Side-chain changes in a minibinder against a bacterial Roadblock/LAMTOR2 protein

The starting design is an 88-residue helical minibinder that lays its second and third helices against a mostly helical face of a bacterial Roadblock/LAMTOR2 domain-containing protein. All structures and binding effects described here are computed, and none has been measured.

The target sequence, which may be one domain of the protein: MLPEALLDRIFQLSPRVRYAAVRVGTQLWVRQREGIANASAAETDRFEELLVNPALLTLVTQRGAIDCGGARCLLVRYGQCFQFVRAWADGHVSVALDPAADVIGLAGQLDGLLEGMAS

The starting binder: MTKTEEYVIDLRARTKEAEKLVAKIGPKFGKIKRLMQKGLKVIKKIVAYMQKQKNNKGFAITARIIYAALKTFLENAIPLAKELIAEQ

Modelled complex:
């Protein structure tokens, strides 16, 4: 599955998807919904997706392996958004959601979408 | 030498390399340079705590988890810094 096609599917899930990124190895595909307030800058996106999110996923994966049955996804409430992060292929998928979103429902849809498209 | 002490030595070496490269990032990428510097500063504080706990067997599993996460950050920070230097 091409990363651009995955981004299309993610944005089709809800108008509340503000931003999505797909990382495969060191390569990064980023898409942001037009006209959103407080849109992130490209430098911030590179910091987040190449440094922060891989480290966070490593942490929760290692912790989950102890006695939680592994890690499925990470959901973080930031001041301006919810951010869903999950390992996928040789990298990860990151999705920023409007705080008004049905976040738990959307996380389930994202989890199912990414499971169906794994590897 | 304990495993925790081995992690500290490795993380300090990687942090030092990352700091050298990040310092070379020019003004075009000032925002991400500052973000990376702040991240490295936090890592140094965490590593200092790990050093204090180096002989604490109750900390061993925690140390391994922290090591894995910080190593991931540092391993990605070095090539990102090189890329940013080249892009300016």
């Amino acid at each position: 599955m091409l990363p651009e096609a995955l981004l299309d599917r993610i944005f089709q899930l809800s108008p509340r998807v503000r931003y999505a990124a797909v990382r495969v190895g060191t390569q990064l595909w980023v898409r942001q919904r037009e006209g959103i307030a407080n849109a992130s800058a490209a430098e911030t996106d590179r910091f987040e997706e190449l440094l922060v999110n891989p480290a966070l996923l490593t942490l929760v994966t290692q912790r989950g392996a102890i006695d939680c049955g592994g890690a499925r996804c990470l959901l973080v409430r930031y001041g301006q958004c919810f951010q869903f992060v999950r390992a996928w292929a040789d990298g990860h998928v990151s999705v920023a959601l409007d705080p008004a979103a049905d976040v738990i429902g959307l996380a389930g849809q994202l989890d199912g979408l990414l499971e169906g498209m794994a590897s | 030498m304990t495993k925790t002490e081995e992690y500290v030595i490795d993380l300090r070496a990687r942090t030092k390399e990352a700091e050298k490269l990040v310092a070379k990032i020019g003004p075009k990428f000032g925002k991400i340079k500052r973000l990376m510097q702040k991240g490295l500063k936090v890592i140094k504080k965490i590593v200092a705590y790990m050093q204090k706990q180096k002989n604490n067997k109750g900390f061993a599993i925690t140390a391994r988890i922290i090591y894995a996460a910080l190593k991931t950050f540092l391993e990605n920070a070095i090539p990102l810094a090189k890329e940013l230097i080249a892009e300016q």

On helix 2, the binder's I32, L35 and M36 gather around the target's F47. Helix 3 runs from the target's Q62 and L59, past L51 and L50, to R46, which pairs with the binder's E83 and E87. Each variant is built on the best design so far, the incumbent, and compared with it. Substitutions are always in the binder.

Against the target, A69L with F73L makes for a far worse predicted binder. In the incumbent, A69 rests against the target's L59, and F73 covers its F47 and L51. The variant cannot be placed reliably, so its contacts are unknown. Leucine could crowd the first site or underfill the second.

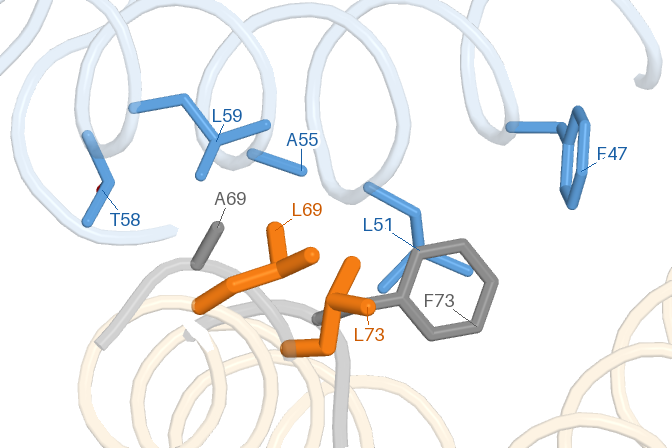
F73L and A69L beside the target's F47, L51, A55, T58 and L59, with old side chains in gray, new ones in orange and target residues in blue. The close-ups each come from a single predicted structure, whose polar contacts are dashed; the text counts only contacts that most of the models share.

If I32Y and R64Q are engineered into this binder, the target is expected to find it a much looser partner. I32 fits against the target's E43, R46 and F47, while R64 hydrogen-bonds to its Q62. No dependable docking emerges. Tyrosine may be too bulky and glutamine too short, though either alone might account for the loss.

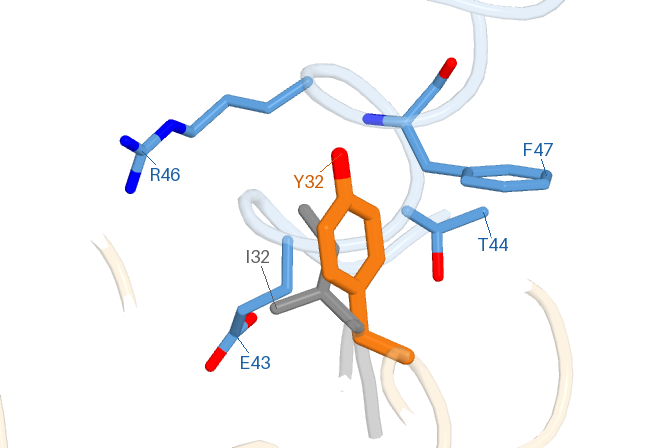
I32Y with the target's E43, T44, R46 and F47.

I61L with A69Y is predicted to weaken binding. I61 only grazes the target's I66, and the modelled complex becomes too uncertain to read. I suspect the tyrosine, which puts a whole ring where a methyl group met the target's L59, but the pair does not prove it.

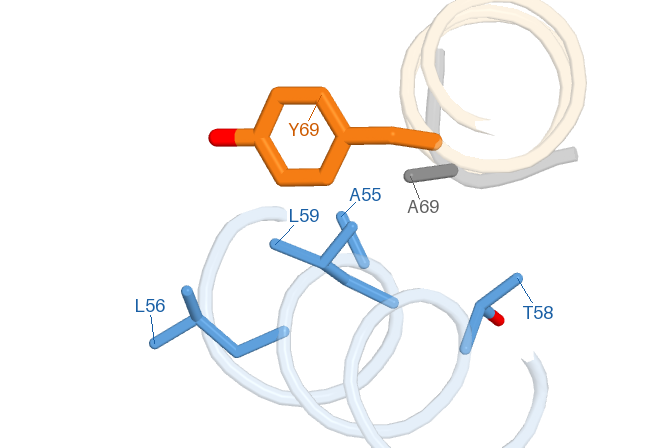
A69Y with the target's A55, L56, T58 and L59.

I65F with N76S makes for a much poorer binder in the model. I65 lies against the target's L59 and Q62, and N76 hydrogen-bonds to the backbone of its L50. The variant has no trustworthy placement. Serine may not reach that backbone, and a rigid phenyl ring may not fit where isoleucine does.

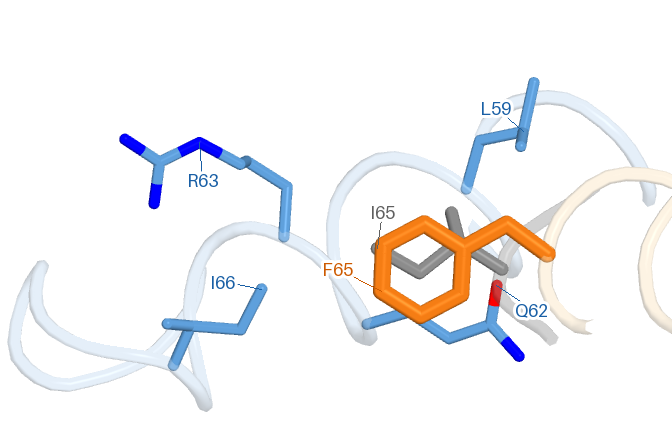
I65F with the target's L59, Q62, R63 and I66.

With F29Y and A69G engineered in, the target should find the binder an essentially unchanged partner, by prediction. Y29, in a loop, leans on the target's E43 just as phenylalanine does. G69 only brushes the target's A55, T58 and L59, so the alanine methyl seems dispensable, unless the tyrosine offsets its loss. The starting design remains the incumbent.

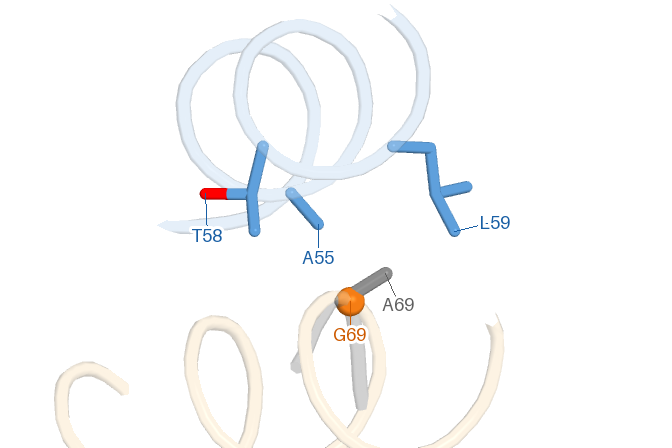
A69G with the target's A55, T58 and L59.

A69L with L84Y is predicted to weaken binding sharply, and the binder finds no convincing position. L84 has only a glancing contact with the target's R46. A69L has now fared badly with two different companions, which suggests there is little room beside the target's L59.

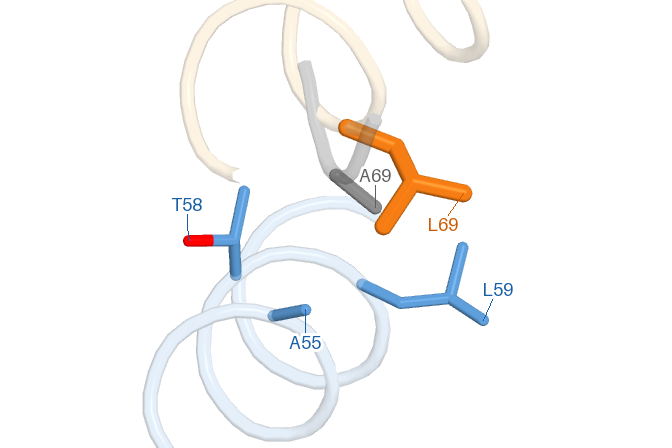
A69L with the target's A55, T58 and L59.

Against the target, G39A with Q53N makes for a better predicted binder. G39 has no lasting contact, whereas A39 reaches the target's F47, and the binder's T72 now also nestles against the target's T58. Position 53 stays clear of the target either way. Alanine is the likelier contributor, since it adds nonpolar contact and favors a helix more than glycine does, but it is not tested alone. Both substitutions join the incumbent.

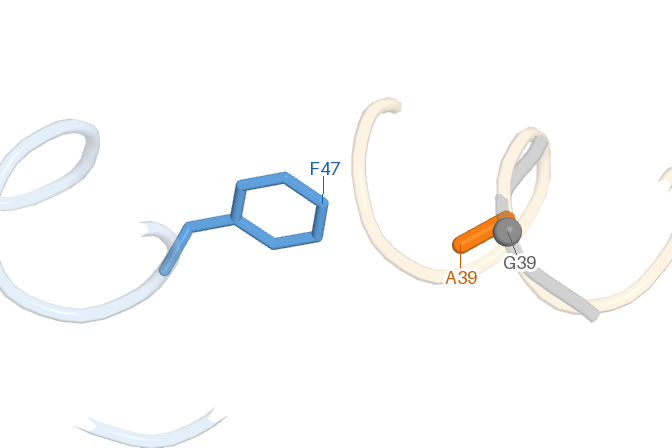
G39A with the target's F47.

If K31E and R64E go in, the target is expected to find the binder a looser partner. K31 hydrogen-bonds to the target's T44 in the incumbent, while E31 instead makes a backbone hydrogen bond with its E43. E64 loses the arginine's bond to the target's Q62. That loss, or a new negative charge close to the target's E43, could explain the drop.

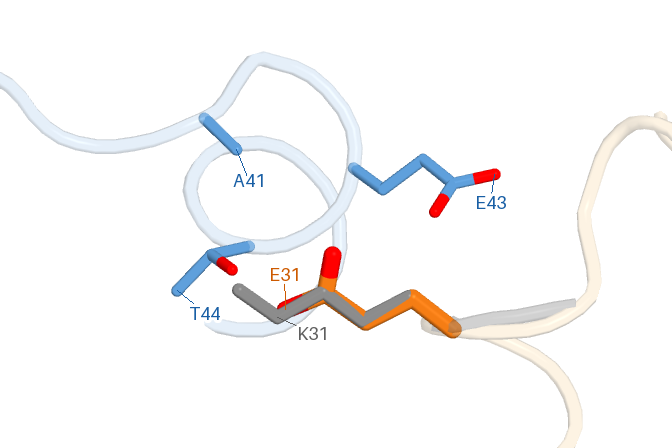
K31E with the target's A41, E43 and T44.

R14K with T72V strengthens predicted binding. Position 14, on helix 1, is away from the interface. T72 contacts the target's P54, A55 and T58 and hydrogen-bonds to the last of these; V72 keeps the P54 and T58 contacts without the bond. Valine has nearly the shape of threonine with a methyl in place of the hydroxyl, so this spot may prefer nonpolar surface to a partly buried polar group, though R14K could contribute. Both are carried forward.

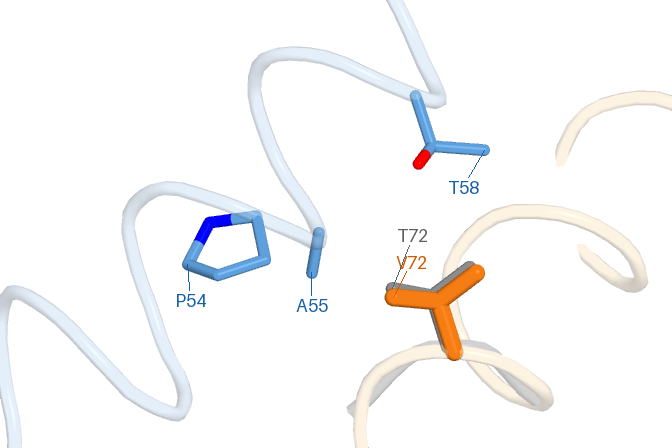
T72V with the target's P54, A55 and T58.

R64V with A77G makes for a far worse binder in the prediction. V64 gives up the hydrogen bond to the target's Q62, and G77 hardly reaches the L51 that alanine sits against. The binder's A39 also loses touch with the target's F47. Changes on helix 3 thus affect a helix 2 contact, perhaps because glycine loosens the helix or shifts how the binder sits.

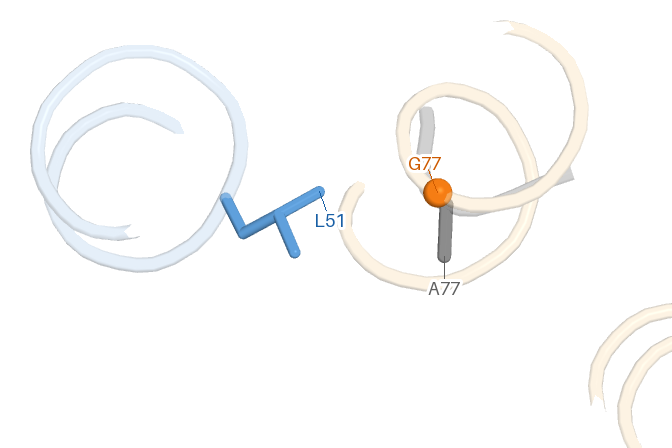
A77G with the target's L51.

Engineer in E6Q and G30A, and the target is predicted to find the binder much the same partner. Position 6 has no regular contact before or after, and position 30 only skims the target's E43 as glycine or alanine. Evidently a glycine-to-alanine change in a helix does not guarantee a gain. Neither is kept.

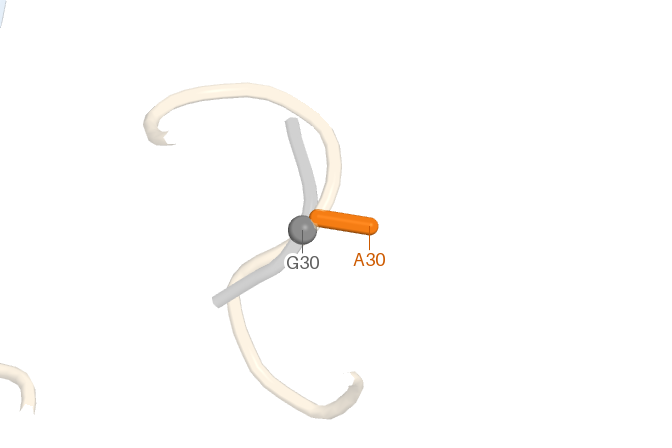
G30A, with no target residue near enough to be drawn.

L35D with L80Y greatly weakens computed binding. L35 lies on the target's F47, and L80 on its L50 and L51. The variant's binding mode is unresolved. Aspartate would be costly to strip of water against an aromatic ring, and tyrosine may overfill the other site.

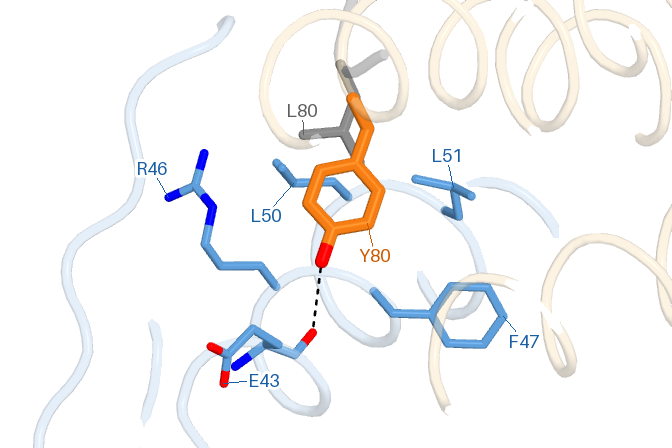
L80Y with the target's E43, R46, F47, L50 and L51.

Against the target, T2N with I85L makes for a better predicted binder. Neither position, in the opening loop or near the end of helix 3, holds a contact with the target before or after, so the interface does not explain the gain. An effect on the binder's own fold is possible. The pair is adopted into the incumbent.

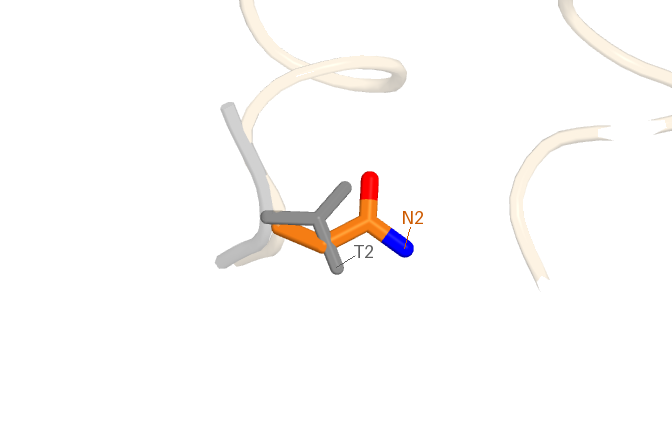
T2N, with no target residue near enough to be drawn.

If L35H and L80H are introduced, the target is expected to find the binder a far looser partner. No credible complex is modelled. Histidine is flat and polar, probably a poor stand-in for the leucines that cover the target's F47, L50 and L51.

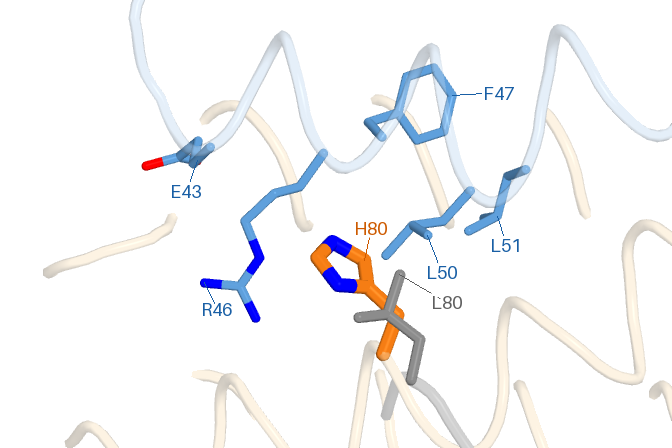
L80H with the target's E43, R46, F47, L50 and L51.

K31Q with L80E is predicted to weaken binding severely. In the current incumbent, K31 makes a backbone hydrogen bond with the target's E43. Q31 keeps it, lies against that residue and adds a hydrogen bond to the target's T44. E80 forms a salt bridge with the target's R46 but abandons its L50 and L51. The likely lesson is that new polar contacts, exposed to competing water, do not repay lost hydrophobic burial here.

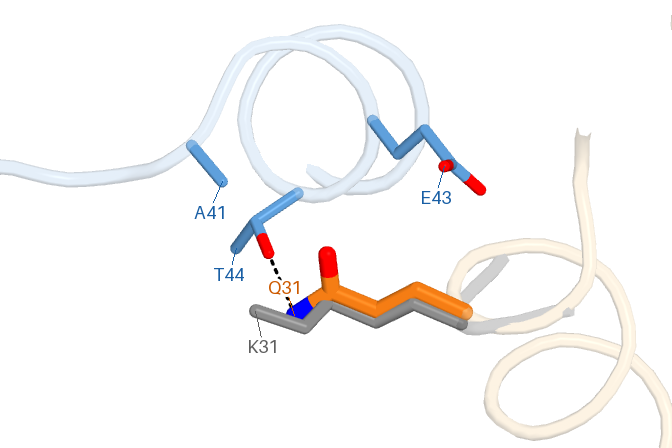
K31Q with the target's A41, E43 and T44.

R64K with A69M makes for a much worse predicted binder. Lysine keeps the positive charge but loses the bond to the target's Q62. M69 reaches the target's A55 as well as L59, yet the added contact does not rescue the variant. Flexible methionine may still hold the helices too far apart, although both positions remain suspects.

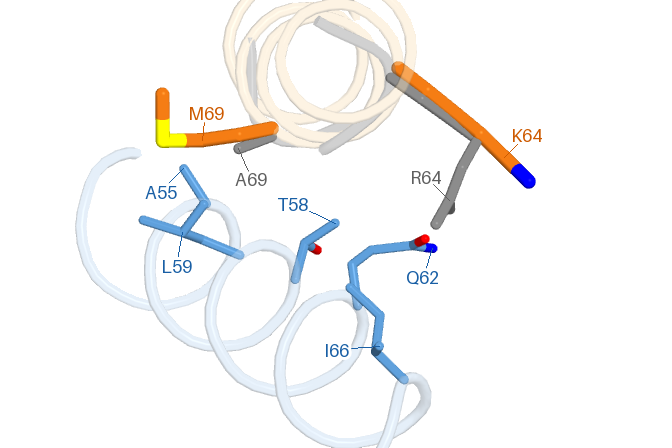
A69M and R64K with the target's A55, T58, L59, Q62 and I66.

With L35V and A68L built in, the target is predicted to find the binder a much looser partner, with no clear docking geometry. Valine is nonpolar but shorter than leucine and less comfortable in a helix, so it may fall short of the target's F47. Leucine at 68 may crowd the target's Q62, which alanine already touches.

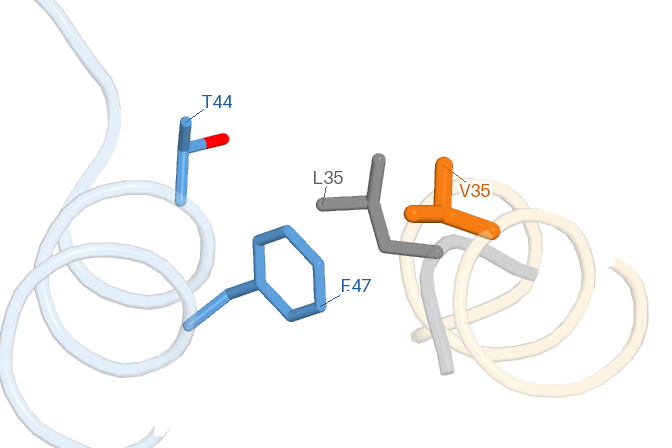
L35V with the target's T44 and F47.

I32T with A77D strongly weakens predicted binding. In the incumbent, I32 lies against the target's E43, R46 and F47 and makes a backbone hydrogen bond with E43, while A77 meets its L51. The variant cannot be positioned with any certainty. Threonine offers less nonpolar surface, and aspartate would push a charge against a leucine.

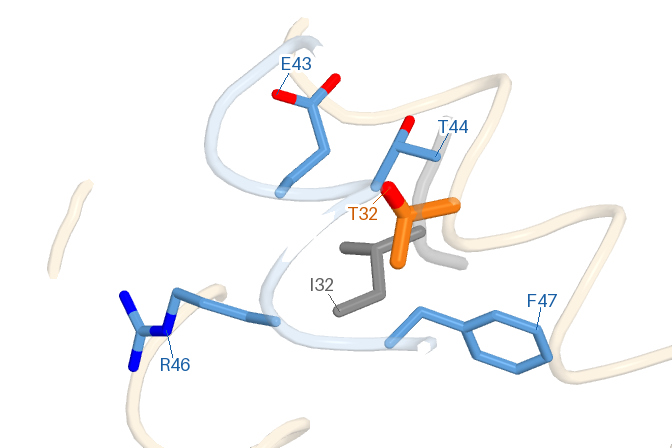
I32T with the target's E43, T44, R46 and F47.

The best design overall carries T2N, R14K, G39A, Q53N, T72V and I85L. It is predicted to bind far better than the start, and its interface is modelled with confidence.

Its sequence: MNKTEEYVIDLRAKTKEAEKLVAKIGPKFGKIKRLMQKALKVIKKIVAYMQKNKNNKGFAITARIIYAALKVFLENAIPLAKELLAEQ

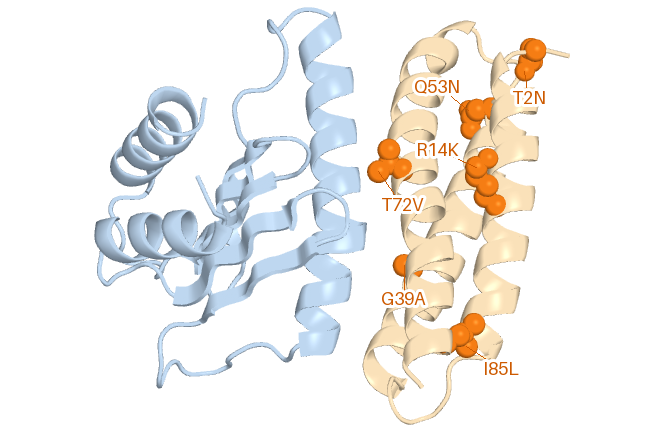
The whole final complex, with the target in pale blue, the binder in pale orange and side chains that differ from the start as orange spheres.

What the predictions favor is close nonpolar cover of the target's F47, L50 and L51, supplied by the binder's I32, L35, M36, A39, F73, A77 and L80. Further along helix 3, they favor valine at 72 against the target's P54 and T58, and isoleucine at 65 with small residues at 68 and 69 against its L59 and Q62. Around this core, the best design keeps the binder's R64 bonded to the target's Q62, N76 to the backbone of L50, and E87 paired with R46, while the backbone at 31 and 32 engages the target's E43.

Since every substitution comes paired with another, the preferences at single positions are inferences. Even so, the predictions argue against polar or charged residues at 32, 35, 77 and 80, anything bulky at 69, replacing the arginine at 64, and trading hydrophobic contact for a salt bridge.